# Side-chain replacements in a minibinder against a ChaN domain protein

The target was a haem-binding uptake Tiki superfamily ChaN domain-containing protein from Pseudomonadota, with this sequence: MKTPFLIIIALALPLAHAEPTGTIYQTATGQTLTPVQLAEQLKQADIVLIGEEHDNPQHHATQQWLLEHTNRHTGSTILEMLAPEQQQPINEVQTWFHQGGKSGMRSLAGKINWNMTWDWSQYQNVMRTLLTQTPAIVSGSPSRSELAANQNFAPQGKFASQAKVQTALSQIISNHHGGGNMVAMQQYKDFRMAQALLQSPKPAWLIAGNIHASKQLGVPLFLQDAGFSGSLKVLLLSSKDNEIDKQHADYIWLF

The starting design was a minibinder of 65 residues: NEELEALFSRVFMRYLSSDDDASGDDGDDDAGNFFFIRLFRLEGVDVDADSKRLVRELKRFFRKV

Backbone model:
Amino acid sequence: MKTPFLIIIALALPLAHAEPTGTIYQTATGQTLTPVQLAEQLKQADIVLIGEEHDNPQHHATQQWLLEHTNRHTGSTILEMLAPEQQQPINEVQTWFHQGGKSGMRSLAGKINWNMTWDWSQYQNVMRTLLTQTPAIVSGSPSRSELAANQNFAPQGKFASQAKVQTALSQIISNHHGGGNMVAMQQYKDFRMAQALLQSPKPAWLIAGNIHASKQLGVPLFLQDAGFSGSLKVLLLSSKDNEIDKQHADYIWLF
Amino acid sequence: NEELEALFSRVFMRYLSSDDDASGDDGDDDAGNFFFIRLFRLEGVDVDADSKRLVRELKRFFRKV
């Protein structure tokens, strides 16, 4: 009788990111999903939109978990938080990381030309995960000058131009005073993010605010107007203070 | 408050026309907060004692768009 000698090699692995809490609803059926079941369904789509409340750290941790758990080897991730000014620095840092480069978290913001109107502390973990992975990282937003040049943008397609969409966006934005057309600039951002999704390698994922990701109000309308025929899945991240109606998404993750 | 929303809209339009670089040097969110405070001052707003709350509300407004 031979007793096999088991060599147990203890590897010093980093602690795994904790599985997110909350409840995941599949809107078509009203059934709940586990985080792993959701991740498996999202992996099947050509385009995935992941909404957020921008100041919710649970939402950012959930996005990080989804990116790490799915670990796509191809495709792209488009971010609302990124504009053309970040594109070349991000490409350089991502290449540098794959060549064995290392950066501290605080200095990473400067290396990628991070836009400080977005809190780095909220996005630093998602950004490091993306820079470590292989999918392309793509700017979703226009530059400031591009957005200003399009402050009178009028959507030309059947779905995004609906009066009910513009009325709903106006009520959300509270477009009472000041200069510019906030609804037009909102829809221009949606149009640009839709173009980025269409032009980027698949599977293409967008991270954006919940209204931008909404099937009723945002980027999905512009994808429909462009004639996108692949599979689209929309996940919105909610909170008990801001419940989301089922028609806005394919999945709602309530925290 | 309509007056506050009108102010935030004017600050947003000034942001779009600004050539001030909003990039982070060392990943400190205070640098972003100072950028917002500078935008308020261009609109004639005193941002001393209440600056943290006002900046937080302005960020929420910016993120609606």

The site on the target included a stretch from Arg106 to Ser121, a patch formed by Arg144, Leu147 and Ala148, and a region around His177, Met182 and Met185. The binder met it with three helices, a long acidic loop and its C-terminus. Every structure and every effect on binding described here was computed, and none was measured. Each design was built on the running best and compared with it.

## Y15I

We began in the binder's first helix with Y15I, which was predicted to be very harmful. Tyr15 had hydrogen-bonded to the target's Asn115, packed against Thr117 and Arg144, and made a backbone hydrogen bond to Arg144. With isoleucine, the binder could not be placed reliably. A short, branched side chain offers neither a flat ring nor a hydroxyl, so it probably could not span these partners.

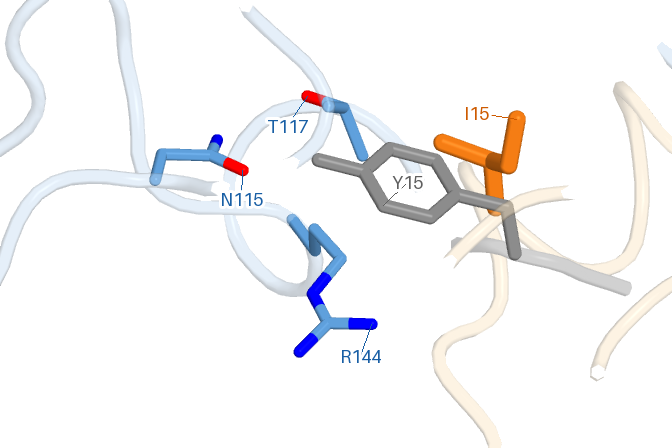
Y15I laid onto the earlier pose, with the old side chain gray, the new one orange and the target's Asn115, Thr117 and Arg144 blue. Each close-up shows one of several predicted models, with close polar atoms joined by dashes; the text goes by what most predictions agree on, which may be fewer bonds.

## F35W

F35W, in the second helix, gave a much poorer predicted binder. Phe35 had rested against the target's Thr117, and the tryptophan version had no dependable pose. Both residues are aromatic, which suggests that the larger indole did not fit the available space.

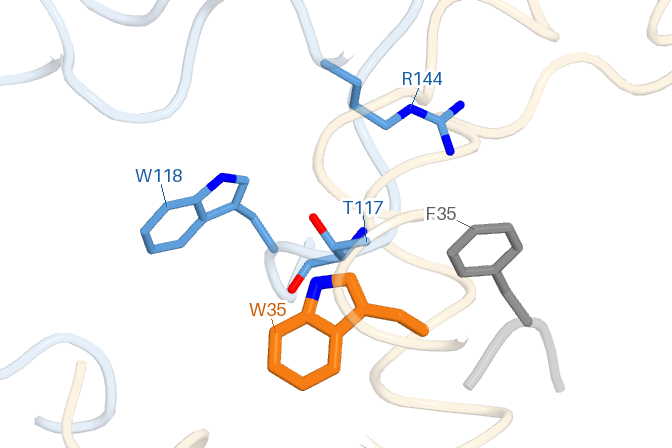
F35W laid onto the earlier pose, near the target's Thr117, Trp118 and Arg144.

## F61M

With F61M, in the third helix, predicted binding was reduced. Phe61 had packed on the target's Met182, whereas methionine only grazed it. Elsewhere, the binder's Glu5 gained a hydrogen bond and packing with His177, while its Ser18 lost a backbone hydrogen bond to Arg144. A broad ring probably covered Met182 better than a slim, flexible chain could.

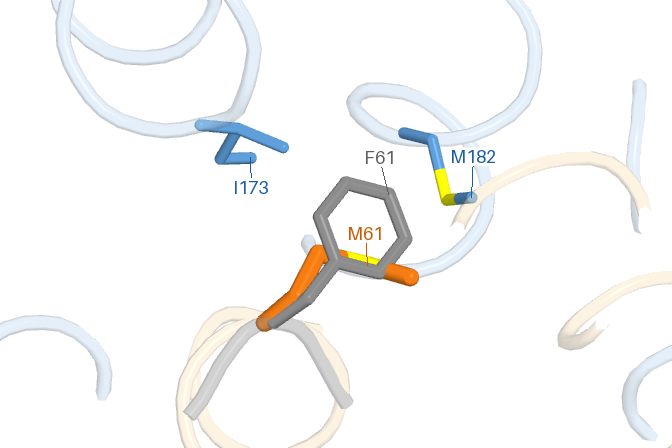
F61M beside the target's Ile173 and Met182.

## G27I

The replacement G27I, in the long loop, was predicted to impair binding. Gly27 had made a backbone-to-backbone hydrogen bond with the target's Arg106, and isoleucine traded this for packing on Ala109. The binder's Ala22 and Arg63 also lost hydrogen bonds to the backbone of Met116 and Thr117, respectively, although Ala22 now packed on Met116. A branched residue may have restricted a loop shape that glycine adopted easily.

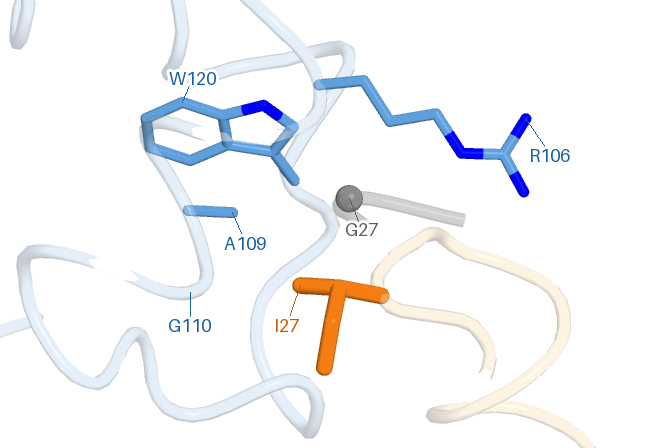
G27I among the target's Arg106, Ala109, Gly110 and Trp120.

## G27D

G27D was also a poorer predicted binder. Aspartate packed on the target's Arg106 and hydrogen-bonded to its backbone, but formed no salt bridge, and glycine's backbone-to-backbone bond was gone. Since both a nonpolar and an acidic replacement fell short, the position seemed to depend on glycine's small size or backbone freedom.

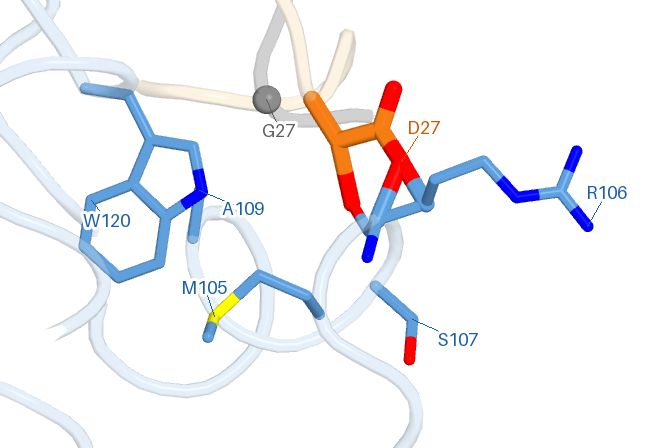
G27D with the target's Met105, Arg106, Ser107, Ala109 and Trp120.

## A6N/D25F/F35W

Predicted binding was sharply reduced by A6N/D25F/F35W. In the running best, Ala6 had packed on the target's His177, the loop residue Asp25 had brushed Gly110, and Phe35 had packed on Thr117. No convincing arrangement emerged for the new design. F35W had been very damaging alone and could have accounted for this, so we learned little about the other two replacements.

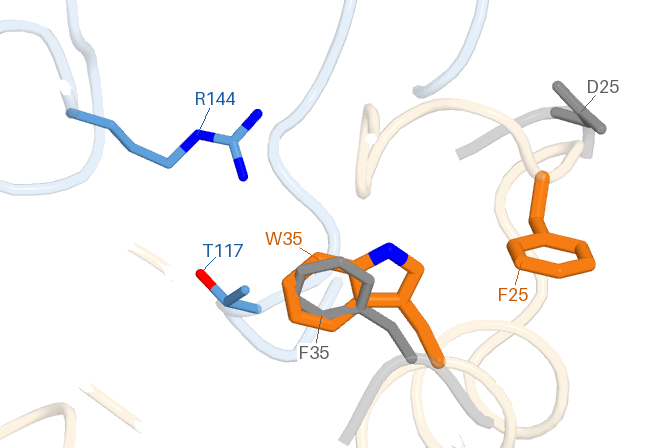
F35W and D25F, with the target's Thr117 and Arg144.

## F36Y

F36Y, in the second helix, was predicted to impair binding severely. Phe36 had packed on the target's Thr117, and adding a hydroxyl left the binder's position uncertain. A hydroxyl at an interface needs room and a hydrogen-bond partner, and in this design it may have lacked one or the other.

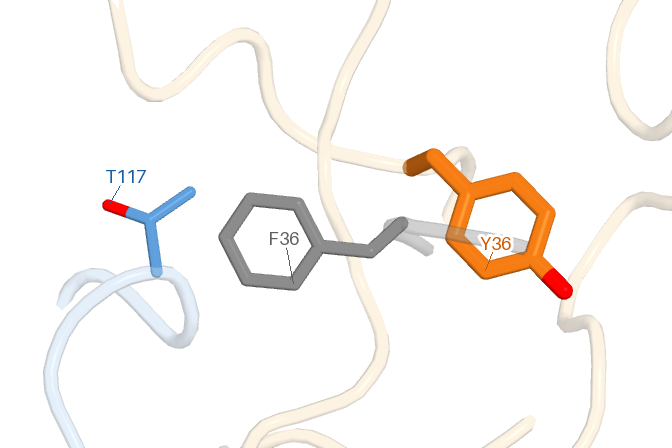
F36Y laid onto the earlier pose, beside the target's Thr117.

## K64Q

With K64Q, at the end of the third helix, predicted binding was essentially unchanged. Lys64 had made only glancing contact with the target's Ile172, Ile173 and Gln186, while glutamine packed on Ile173. Neither the lost charge nor the added packing appeared to matter much, and the starting design remained the running best.

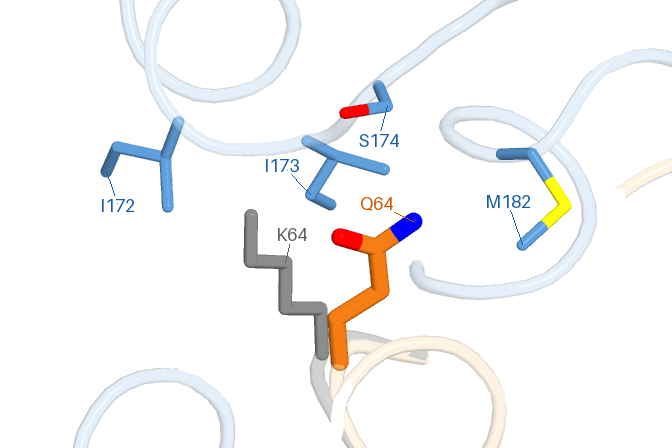
K64Q near the target's Ile172, Ile173, Ser174 and Met182.

## L16Y/D21F/D26E

L16Y/D21F/D26E gave a far poorer predicted binder. Leu16, in the first helix, had packed against the target's Arg144, Leu147 and Ala148. In the loop, Asp21 had lain at the fringe of Arg144, and Asp26 had formed a salt bridge with Arg106. All three side chains grew, and the complex could no longer be modelled with confidence. Crowding was plausible, but no single replacement could be blamed.

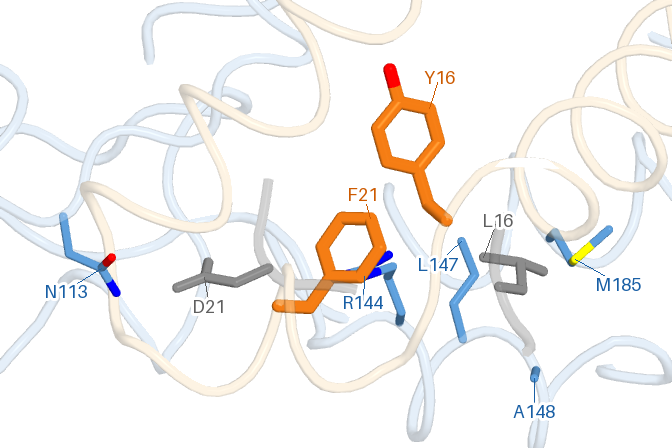
L16Y and D21F laid onto the earlier pose, with the target's Asn113, Arg144, Leu147, Ala148 and Met185.

## D29E

The loop replacement D29E was predicted to be harmful. Asp29 had hydrogen-bonded to the backbone of the target's Trp120 and Ser121 and to the Ser121 side chain, despite lying against the like-charged Asp119. Glutamate kept the Ser121 bonds and packed on Met116 and Trp120, but lost the Trp120 backbone bond and stayed near Asp119. The binder's Tyr15 also lost its packing on Thr117, and Ser18 its bond to Arg144. The shorter acid apparently fitted this set of donors more exactly.

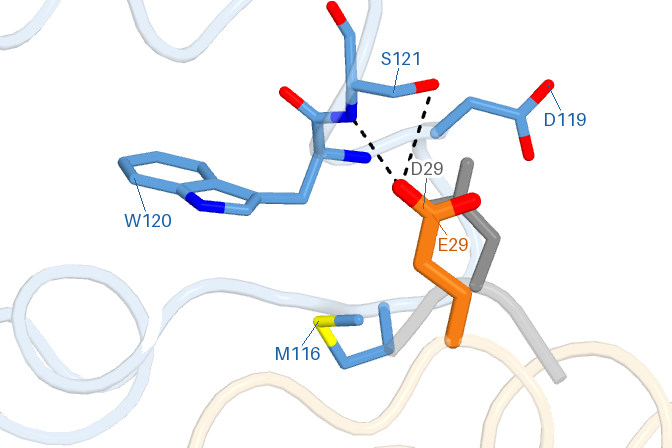
D29E with the target's Met116, Asp119, Trp120 and Ser121.

## V65I

V65I, at the C-terminus, was predicted to improve binding. Val65 had packed on the target's Met182 and Met185, with backbone hydrogen bonds to Lys189 and His212. Isoleucine kept all of these and also reached Gln186. The binder's Met13 gained packing on Met182, and its Lys64 a backbone hydrogen bond to Gln186. The extra carbon probably filled this methionine-lined surface more fully, and the design became the running best.

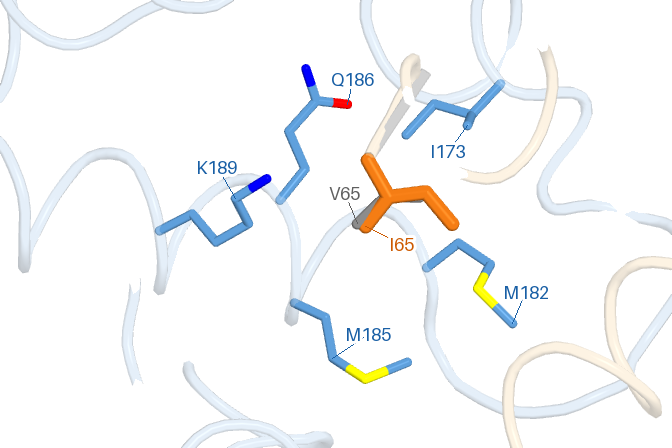
V65I among the target's Ile173, Met182, Met185, Gln186 and Lys189.

## V45A

V45A was predicted to be highly harmful. Val45 sat in a binder loop and had no steady contact with the target, yet the alanine version yielded no trustworthy pose. The contacts did not explain this, although the valine may have supported the binder's own fold.

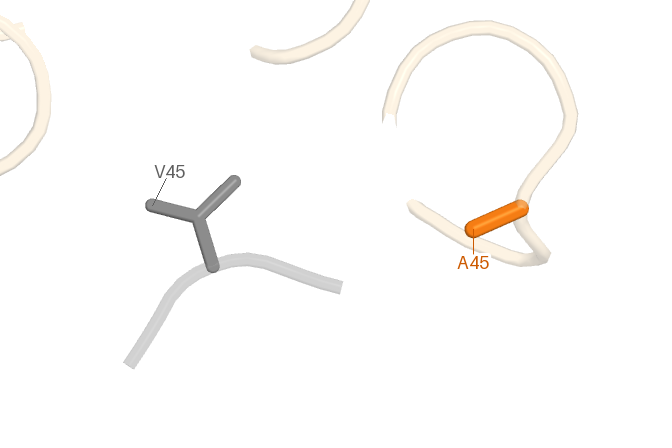
V45A laid onto the earlier pose, with no target residue close enough to be drawn.

## D21P

With D21P, in the long loop, predicted binding was improved. Proline, like the aspartate before it, only skimmed the target's Arg144. The binder's Phe12 gained packing on Leu147, while Tyr15 lost its backbone hydrogen bond to Arg144. These shifts offered no clear explanation, but proline restricts the backbone and may have steadied the loop. D21P joined V65I in the running best.

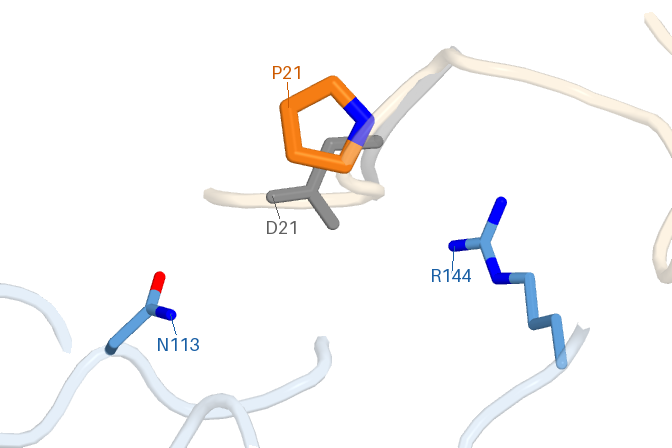
D21P near the target's Asn113 and Arg144.

## G24A/F36Y/K64S

G24A/F36Y/K64S gave a better predicted binder. Tyr36 hydrogen-bonded to both the side chain and the backbone of the target's Thr117 and packed on Met116, where phenylalanine had simply rested on Thr117. Ala24, like the glycine in the running best, touched the target only lightly, and Ser64 gave up the backbone bond to Gln186. The binder's Tyr15 regained its backbone bond to Arg144, and Ser23 bonded to and packed on Asn113. Meanwhile, its Phe12, Phe35 and Phe61 lost packing on Leu147, Thr117 and Met182, respectively.

F36Y alone had been predicted to be very harmful in the starting design, so its effect seemed to depend on the surrounding sequence. None of the three replacements could be credited separately, and all were carried forward.

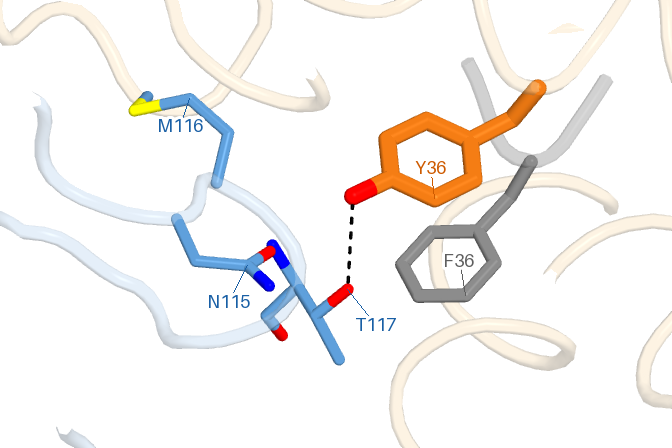
F36Y with the target's Asn115, Met116 and Thr117.

## I65A

I65A was predicted to impair binding greatly. Ile65 had packed on the target's Met182 and Gln186, with its backbone bonded to Lys189 and His212. Alanine could in principle make the same backbone bonds, yet the binder found no settled placement. The order of isoleucine, then valine, then alanine suggested that nonpolar bulk held this terminus in place.

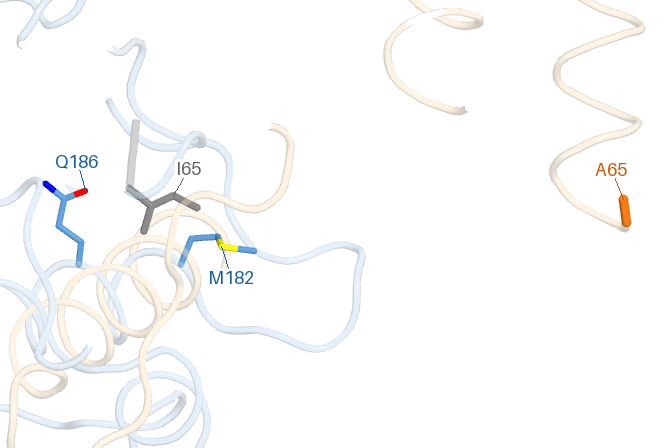
I65A laid onto the earlier pose, beside the target's Met182 and Gln186.

## A6H/L16D/R60H

With A6H/L16D/R60H, predicted binding fell steeply. Ala6 had packed on the target's His177, and Leu16 on Arg144, Leu147 and Ala148, while Arg60 in the third helix had formed a salt bridge with Asp55. The resulting pose was too uncertain to interpret. Putting a charge against Leu147 and Ala148 was a plausible cause, although this design did not isolate it.

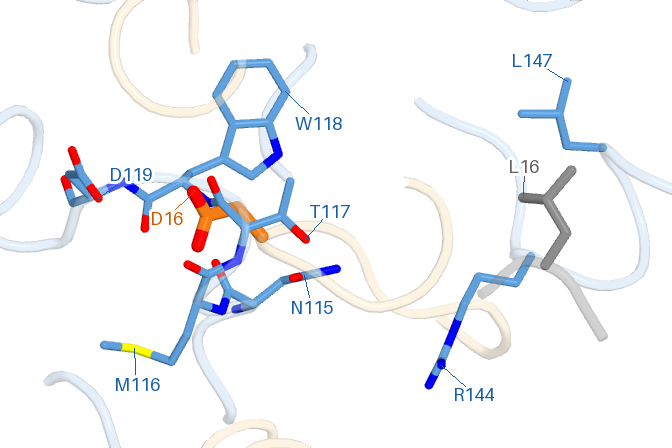
L16D laid onto the earlier pose, with the target's Asn115, Met116, Thr117, Trp118, Asp119, Arg144 and Leu147.

## R60K

R60K was predicted to be harmless, leaving binding about the same. Lysine lost the salt bridge to the target's Asp55 and made no lasting contact of its own. The binder's Tyr15 and Phe35 gained packing on Thr117, a backbone bond to Arg144 passed from Tyr15 to Pro21, and Ser23 let go of Asn113. The salt bridge was either dispensable or offset by these shifts, and the running best kept Arg60.

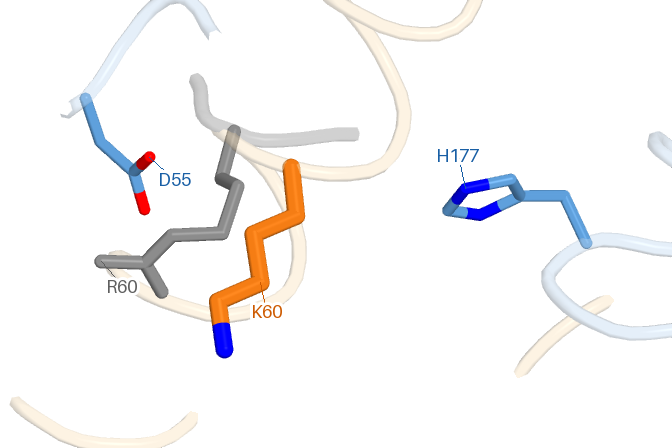
R60K with the target's Asp55 and His177.

## The final design

The best design overall carried D21P/G24A/F36Y/K64S/V65I. It was a far better predicted binder than the start, with a confidently modelled interface.

Its sequence was: NEELEALFSRVFMRYLSSDDPASADDGDDDAGNFFYIRLFRLEGVDVDADSKRLVRELKRFFRSI

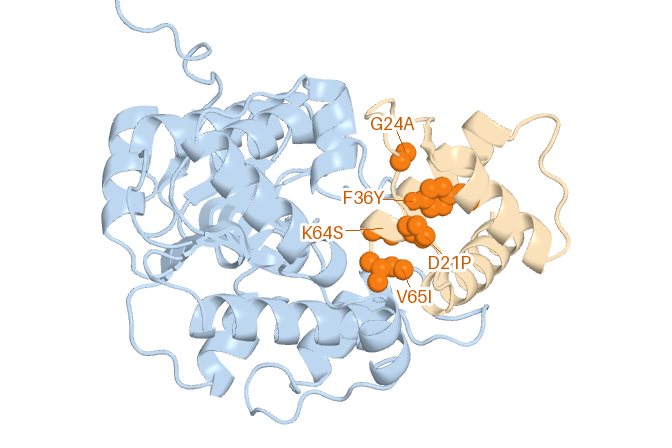
The whole final complex, with the target pale blue, the binder pale orange and the side chains that differ from the start as orange spheres.

## What the predictions favored at this site

The predictions favored nonpolar cover for the target's Met182 and Met185, supplied by the binder's Phe12 and Ile65, with the backbone of Ile65 bonded to Lys189 and His212. Phenylalanine was preferred to methionine at binder position 61. At the target's Asn115 and Arg144, they favored the ring and hydroxyl of Tyr15. Its neighbour Leu16 covered Leu147 and Ala148, although it was never replaced alone.

Near the target's Thr117, the preferred binder residue at position 35 was phenylalanine, while tyrosine at 36 was favored only in the company of other replacements. In the long loop, the predictions favored proline at 21, glycine at 27 against the backbone of the target's Arg106, and aspartate at 29 against Trp120 and Ser121. The binder's Asp26 and Asp28 paired with Arg106, and its Lys59 and Arg63 with Asp119 and Asp55, respectively, though none was tested singly. Binder positions 60 and 64 tolerated other polar side chains.

The changes to avoid, by these predictions, were shrinking the binder's Ile65 or Val45 to alanine, giving up the ring and hydroxyl of Tyr15, and enlarging Gly27, Asp29 or Phe35.